# Designing a nanobody against cardiac myosin light chain-1

The target is cardiac myosin light chain-1 from Callorhinchus milii: MCDVLCVCVCEFKEAFALFDRTPSNEMKITVGQCGDVIRALGQNPTNAEVMKLLDKPTPEEMNMKMLDFETFLPMLQHISRSKDQG

The starting nanobody, numbered sequentially along its chain, is: QVQLVESGGGSVQPGGSLRLSCVVSGYSFTIKKSGWFRQVPGKGLEWVSGIKWDNGKPYYADSVKGRFTISQDNAKNTVYLQMNSLKPEDTAMYYCAANVIDDEYEYGELYWGKGTQVTVSS

Co-folded model of the target and the binder:
């Protein structure tokens, strides 16, 4: 059985790249996109869980602050482990 | 504003084939990347395949490598997913997604289609 930790990092990176709004393919998403990317990669966090994960970003940070894949991946892994309890 | 419309879903027996299409329409846009996701009811989305539109380079999830082929037709703004050697575990709603930008702006926007059902059963 494959989960987020074992097999799928390359697949997650290619899916993440689809959300990359940067014109030069910097492999970055906005903080505001984080929940959307987590859901596209198979998780179903609530908006509150996403906001807690992001340390409650301001509306300005949601639109302007960027996350790279290396920062995003541990966030996805954290949500995946939390789902195991539900 | 951009719209994505999938088609080509249906029911097939194991070992069969289907070809999905996703037409991107709108005013004055460039497709940067596109891809396919799928979802089984009660489960999360699963990324299936992607393609970069500048060079046509395809990418696949390991579960579909060798069986599925993504391609694009730039003149028609259409991305395709040829699905061969279908298995029951490929049964899902298939969604097209595309990162689309205005030619003069520095950022894109991700759009999703409504989905097309693929059912593989004996």

All structures and binding outcomes here are computed predictions, with no experiments behind them.

## CDR1 and CDR2 against the target's helix

Imagine the starting binder with Gly35 to Asn in CDR1 and Tyr59 to Arg in CDR2. How does its affinity compare? Predicted affinity is far lower. Gly35 originally grazes the target's Leu18 and Tyr59 rests against its Glu14, but the variant has no reliable pose. Arginine could in principle pair with glutamate, so crowding at position 35 is a plausible, unproven cause.

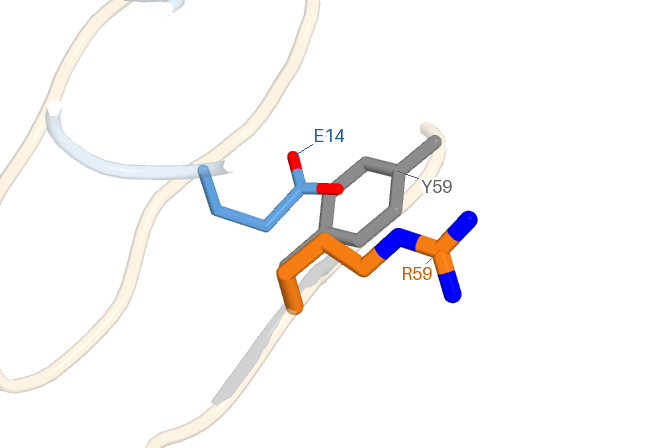
Tyr59 to Arg, laid onto the earlier pose near Glu14, with the old side chain gray, the new one orange and target residues blue. Each close-up shows one of several predicted models, with close polar atoms joined by dashes; the text follows the consensus of the predictions, so the two can differ.

Do Lys33 to Arg and Gly35 to Gln, both in CDR1, weaken the binder? Yes, predicted binding is weaker. Lys33 starts out hydrogen bonding to the backbone of the target's Ala17 and lying against its Leu18. Again the variant cannot be placed with confidence. Both steps add a side chain at position 35, suggesting little room there, though neither tests it alone.

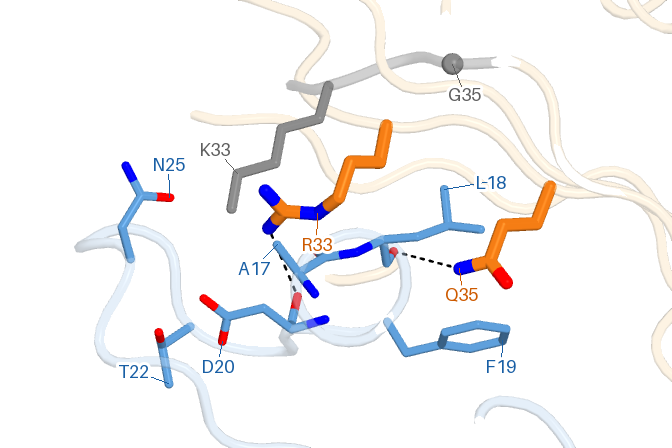
Lys33 to Arg and Gly35 to Gln, near the target's Ala17, Leu18 and Asp20.

## CDR3 and the target's loop

Do Asn99 to Ser and Glu109 to Asp, both in CDR3, make a better or a worse binder? A worse one, by prediction. Asn99 hydrogen bonds to the backbone of the target's Leu18 and Asp20, which the shorter serine only brushes. Asp109 keeps the salt bridge to the target's Arg21, so lost reach at position 99 is the likelier cause.

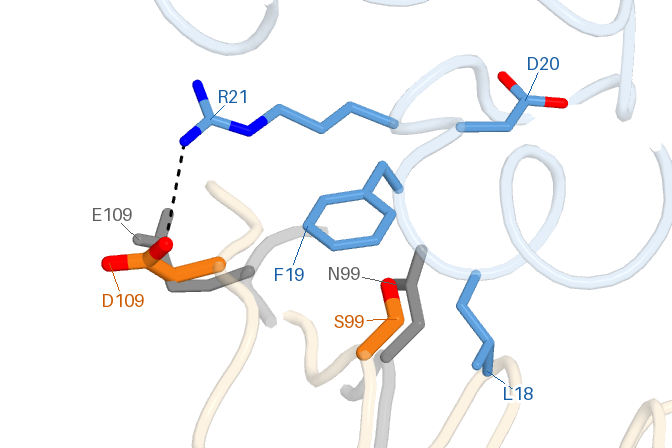
Asn99 to Ser and Glu109 to Asp, beside the target's Leu18, Asp20 and Arg21.

What is the net effect of Ser34 to Gly in CDR1 with Glu106 to Pro in CDR3? A net loss in predicted binding. Either residue at position 34 just grazes the target's Leu18. Proline gives up Glu106's contact with the target's Pro23, which the binder's Tyr107 takes over, and the binder's Gly108 loses its backbone hydrogen bond to the target's Arg21. Proline's rigidity may reshape CDR3.

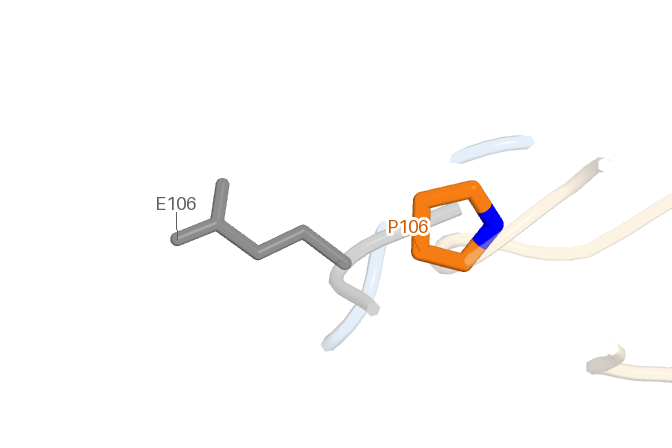
Glu106 to Pro, with the old binder laid onto the new pose and no target residue close enough to draw.

Does binding get better or worse with Tyr59 to Phe in CDR2 and Asn99 to Gln in CDR3? Worse, the prediction says. Phe59 still leans on the target's Glu14. Gln99 keeps both backbone hydrogen bonds but no longer nestles against the target's Leu18, and the binder's Gly108 again loses its backbone bond. The longer amide may nudge the loops apart.

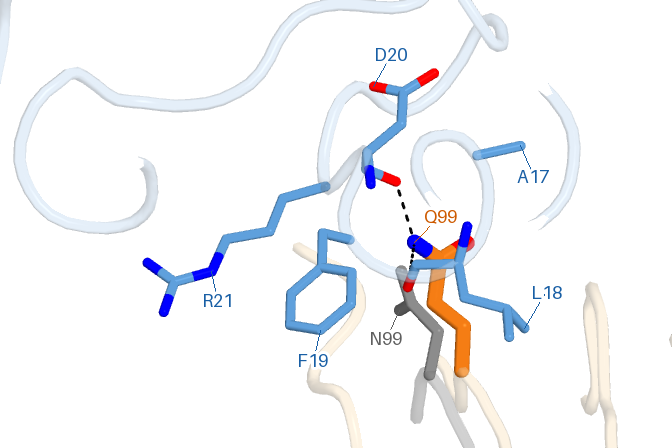
Asn99 to Gln, facing the target's Leu18, Asp20 and Arg21.

Suppose the same positions instead receive Tyr59 to Lys and Asn99 to Tyr. How does affinity compare? Predicted affinity is roughly unchanged, and the starting design stays. Lys59 adds a salt bridge to the target's Glu14, while Tyr99 trades its backbone hydrogen bonds for contact with the target's Arg21. The binder's Lys33 gains a backbone hydrogen bond, and its Lys32 and Gly108 each lose one. Gains and losses may cancel.

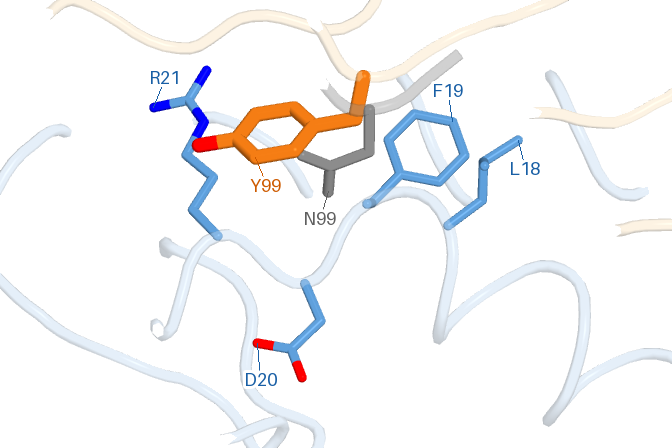
Asn99 to Tyr, near the target's Leu18, Asp20 and Arg21.

Do Ala97 to His and Glu106 to Leu, both in CDR3, weaken binding? Yes, in the prediction. His97 presses on the target's Leu18, which alanine hardly reaches, while Leu106 only skims its Pro23. The binder's Phe37 and Trp112 pick up the target's Phe19, but its Asn99 and Leu110 lose interactions with the target's Leu18. The imidazole may displace neighbors that already fit.

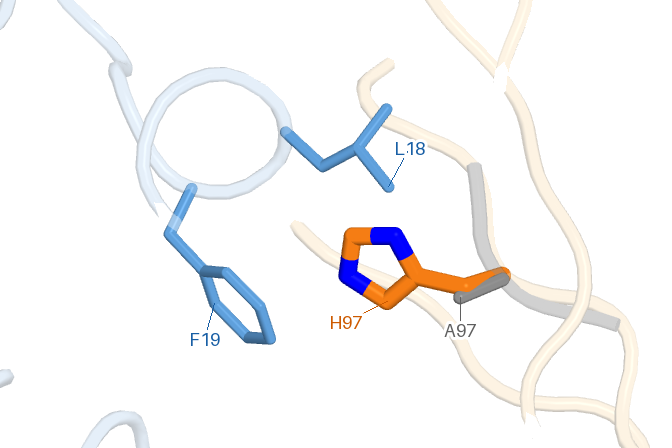
Ala97 to His, beside the target's Leu18 and Phe19.

## The target's Glu14 and the stretch from Asp20 to Asn25

Do Ser34 to Gly in CDR1 and Lys52 to Tyr in CDR2 give a better or a worse binder? A better one, as modelled, and it becomes the best design so far. Lys52 has no lasting target contact, whereas Tyr52 hydrogen bonds to the target's Glu14, whose carboxylate suits a hydroxyl donor. The binder's Ile101 also meets the target's Pro23, although its Glu109 loses the salt bridge. Gly34 adds no contact, making tyrosine the likelier contributor.

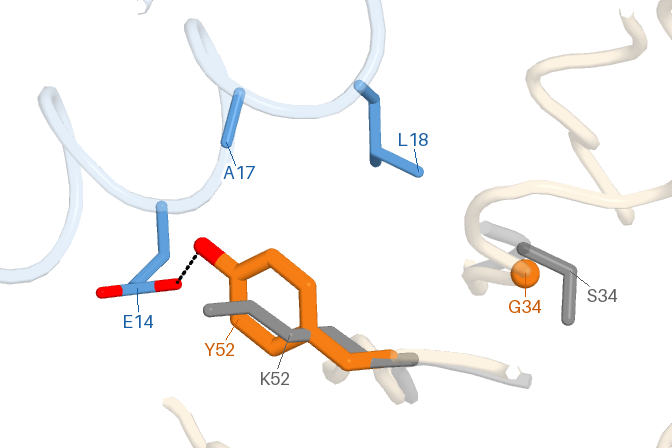
Lys52 to Tyr and Ser34 to Gly, with the target's Glu14, Ala17 and Leu18.

What is the net effect of Tyr52 to His in CDR2 with Gly108 to Glu in CDR3? A large loss in predicted binding. The shorter His52 loses the hydrogen bond to the target's Glu14. Glu108 lies against the target's Arg21 but forfeits glycine's backbone bonding to it. The binder's Glu109 regains its salt bridge, yet its Lys32 and Ile101 slip off the target's Pro23. Either swap could be costly.

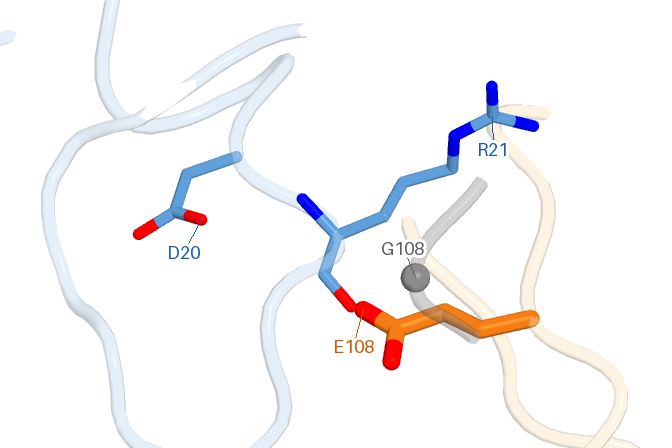
Gly108 to Glu, next to the target's Asp20 and Arg21.

Is binding better or worse with Lys32 to Arg and Gly34 to Tyr, both in CDR1? It is expected to be better, and this becomes the best design so far. Lys32 hydrogen bonds to the target's Asn25 and Pro23 backbone. Arg32 keeps Asn25 and bonds instead to the backbone of the target's Asp20 and Thr22, a good use of guanidinium's several donors. Tyr34 merely grazes the target's Leu18, so contacts explain little about its share.

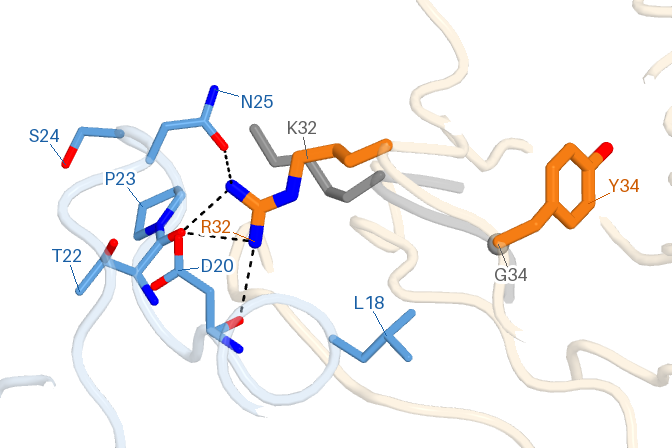
Lys32 to Arg and Gly34 to Tyr, with the target's Leu18, Asp20, Thr22 and Asn25.

Imagine the best design so far with Tyr34 to Gly in CDR1 and Glu106 to Pro in CDR3. How does affinity compare? Computed affinity is much lower. Position 34 still skims the target's Leu18, and proline loses a faint touch on its Pro23. The binder's Lys33, which by now has a salt bridge and backbone hydrogen bond with the target's Glu14, moves to its Ala17 and Asp20. Tyr34 may help orient its neighbor, though the proline confounds this.

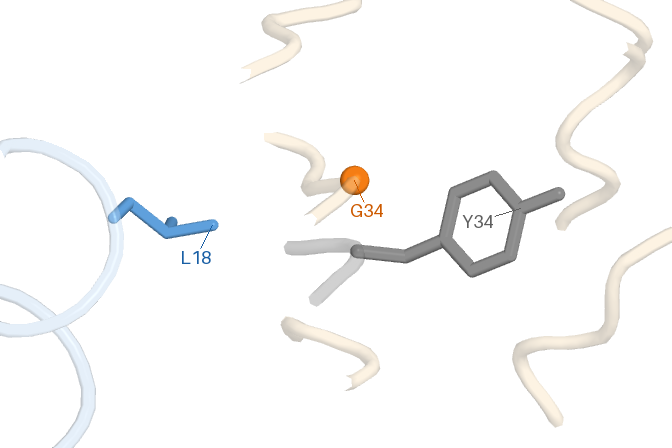
Tyr34 to Gly, beside the target's Leu18.

Does Tyr34 to Gly, paired with Gly108 to Leu in CDR3, weaken the binder? Yes, predicted binding is far weaker. Position 34 stays marginal, while Leu108 spreads over the target's Asp20 through Pro23 but loses the backbone-to-backbone bond with its Arg21. The binder's Arg32 loses its bonds to the target's Asp20 and Thr22, and its Ile101 leaves the target's Pro23. The leucine may wedge the loops apart.

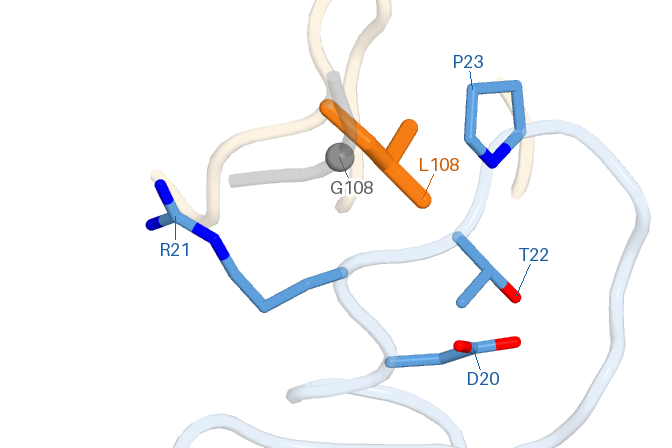
Gly108 to Leu, against the target's Asp20, Arg21, Thr22 and Pro23.

Do Arg32 to Leu and Tyr34 to Trp in CDR1 make a better or a worse binder? A much worse one, by prediction. Leucine cannot donate arginine's side-chain hydrogen bonds and only brushes the target's Thr22 and Pro23. Trp34 touches the target's Leu18 as lightly as tyrosine does. The lost polar network is the most apparent explanation.

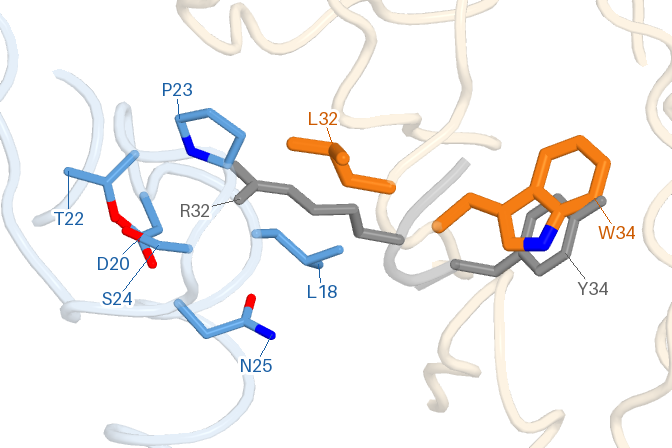
Arg32 to Leu and Tyr34 to Trp, near the target's Leu18, Thr22, Pro23 and Asn25.

What is the net effect of Arg32 to Ile in CDR1 with Tyr52 to Phe in CDR2? A large predicted loss in binding. Ile32 hardly reaches the target's Asn25, and Phe52, lacking the hydroxyl, no longer bonds to its Glu14. The binder's Lys33 also leaves that glutamate for the target's Ala17, Asp20 and Asn25. Both swaps remove donors from sites that appear to need them.

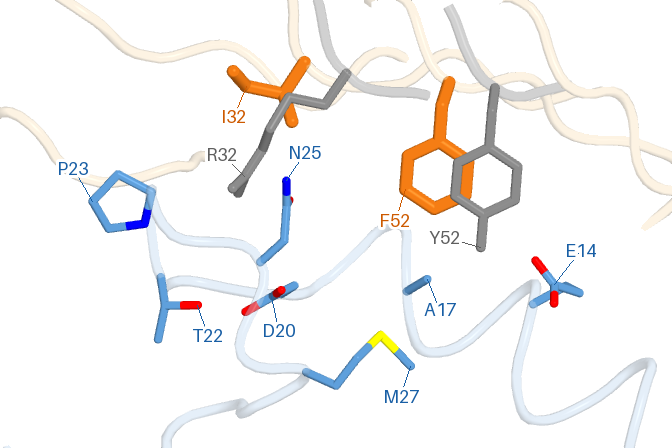
Arg32 to Ile and Tyr52 to Phe, with the target's Glu14, Asp20, Thr22 and Asn25.

## Around the target's Leu18

Does binding get better or worse with Ala97 to Val and Ile101 to Arg in CDR3? Most likely worse, as modelled. Val97 gains contact with the target's Leu18 while the binder's Asn99 stops packing there, so extra bulk may again disturb a neighbor. Arg101 finds no stable partner, giving up isoleucine's nonpolar contact with the target's Pro23.

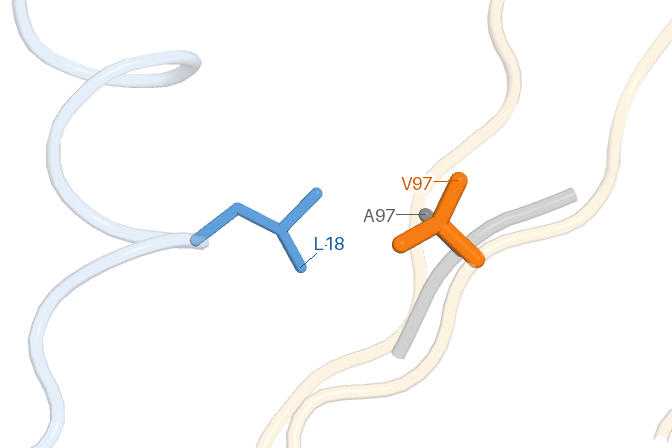
Ala97 to Val, beside the target's Leu18.

Suppose the best design so far receives Lys33 to Tyr in CDR1 and Leu110 to Trp in CDR3. How does affinity compare? Predicted affinity is far lower. Lys33 pairs with the target's Glu14, and Leu110 fits against its Leu18 and Phe19. The variant yields no dependable pose, so the lost charge and the bulky indole remain only suspects.

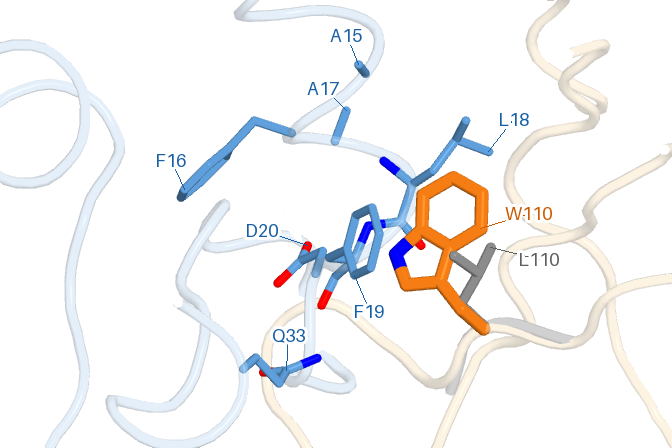
Leu110 to Trp, laid onto the earlier pose near the target's Leu18 and Phe19.

Do Tyr34 to Gly in CDR1 and Tyr52 to Phe in CDR2 weaken binding? Yes, predicted binding is much weaker. Gly34 still grazes the target's Leu18, Phe52 loses the hydrogen bond to its Glu14, and the binder's Lys33 again abandons that glutamate. Every step that removes Tyr34 fares badly, though always with a second swap.

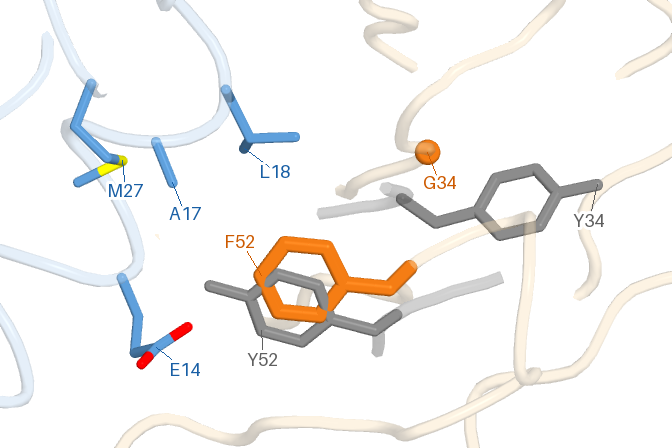
Tyr52 to Phe and Tyr34 to Gly, with the target's Glu14, Ala17 and Leu18.

Do Glu104 to Asp and Leu110 to Ile, both in CDR3, make a better or a worse binder? A better one, by prediction, and it becomes the best design so far. Neither acid at position 104 has a lasting target contact, and Ile110 covers the target's Leu18 and Phe19 just as leucine does. The contacts do not explain the gain.

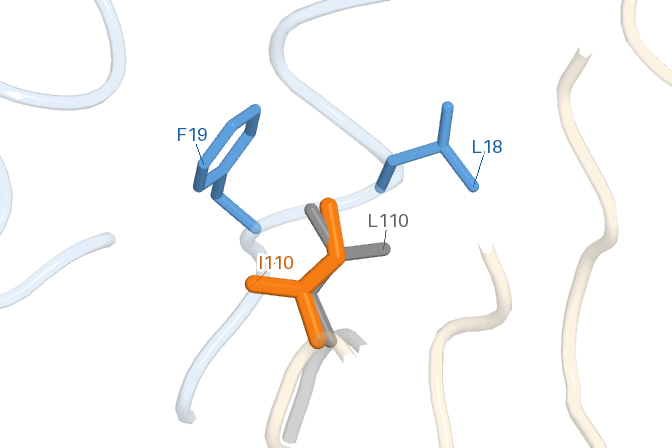
Leu110 to Ile, against the target's Leu18 and Phe19.

What is the net effect of Gly108 to Leu and Ile110 to Leu in CDR3? A large loss in computed binding. Leu110 keeps the same hydrophobic partners. Leu108 covers the target's Arg21 through Pro23, but the backbone-to-backbone bond disappears. The binder's Tyr107 and Glu109 lose the target's Arg21, and its Ile101 loses the target's Pro23. Since earlier designs accommodate Leu110, bulk at position 108 is probably the main cost.

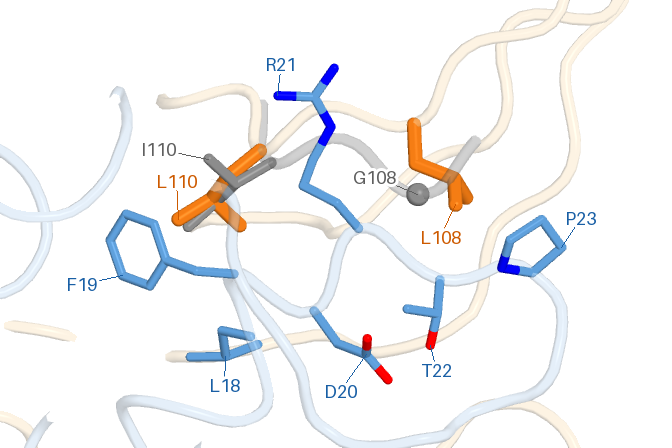
Gly108 to Leu and Ile110 to Leu, with the target's Leu18, Phe19, Arg21 and Pro23.

## The whole interface

The best design overall carries Lys32 to Arg, Ser34 to Tyr, Lys52 to Tyr, Glu104 to Asp and Leu110 to Ile. It is predicted to bind far better than the start, with a confidently modelled interface.

Its sequence is: QVQLVESGGGSVQPGGSLRLSCVVSGYSFTIRKYGWFRQVPGKGLEWVSGIYWDNGKPYYADSVKGRFTISQDNAKNTVYLQMNSLKPEDTAMYYCAANVIDDDYEYGEIYWGKGTQVTVSS

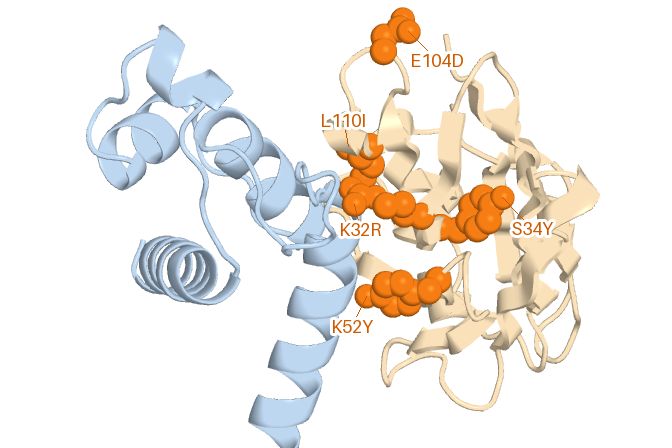
The final complex, with the target pale blue, the binder pale orange and side chains that differ from the start as orange spheres.

The predictions favor nonpolar cover over the target's Ala15, Leu18, Phe19 and Ala40. The binder supplies it through Ile110 and the framework residues Phe37, Leu45 and Trp47, which no step varies. Beside this patch, the target's Glu14 suits a positive charge from the binder's Lys33 and a hydroxyl from its Tyr52, with Tyr59 resting alongside.

The target's loop from Asp20 to Asn25 favors hydrogen bond donors and close backbone contact. On the binder, that means Arg32, which also forms a salt bridge with the target's Asp20, an amide of the right length at Asn99, and glycine at 108. The binder's Tyr107 and Glu109 hold the target's Arg21, and its Ile101 covers the target's Pro23. Tyr34 seems worth keeping despite its slight contact.

Within the binder, the predictions discourage bulk at positions 35, 97 and 108, nonpolar residues at 32, proline at 106 and loss of the hydroxyl at 52. Because the swaps all come in pairs, these preferences are inferences, firmest where they recur with different partners.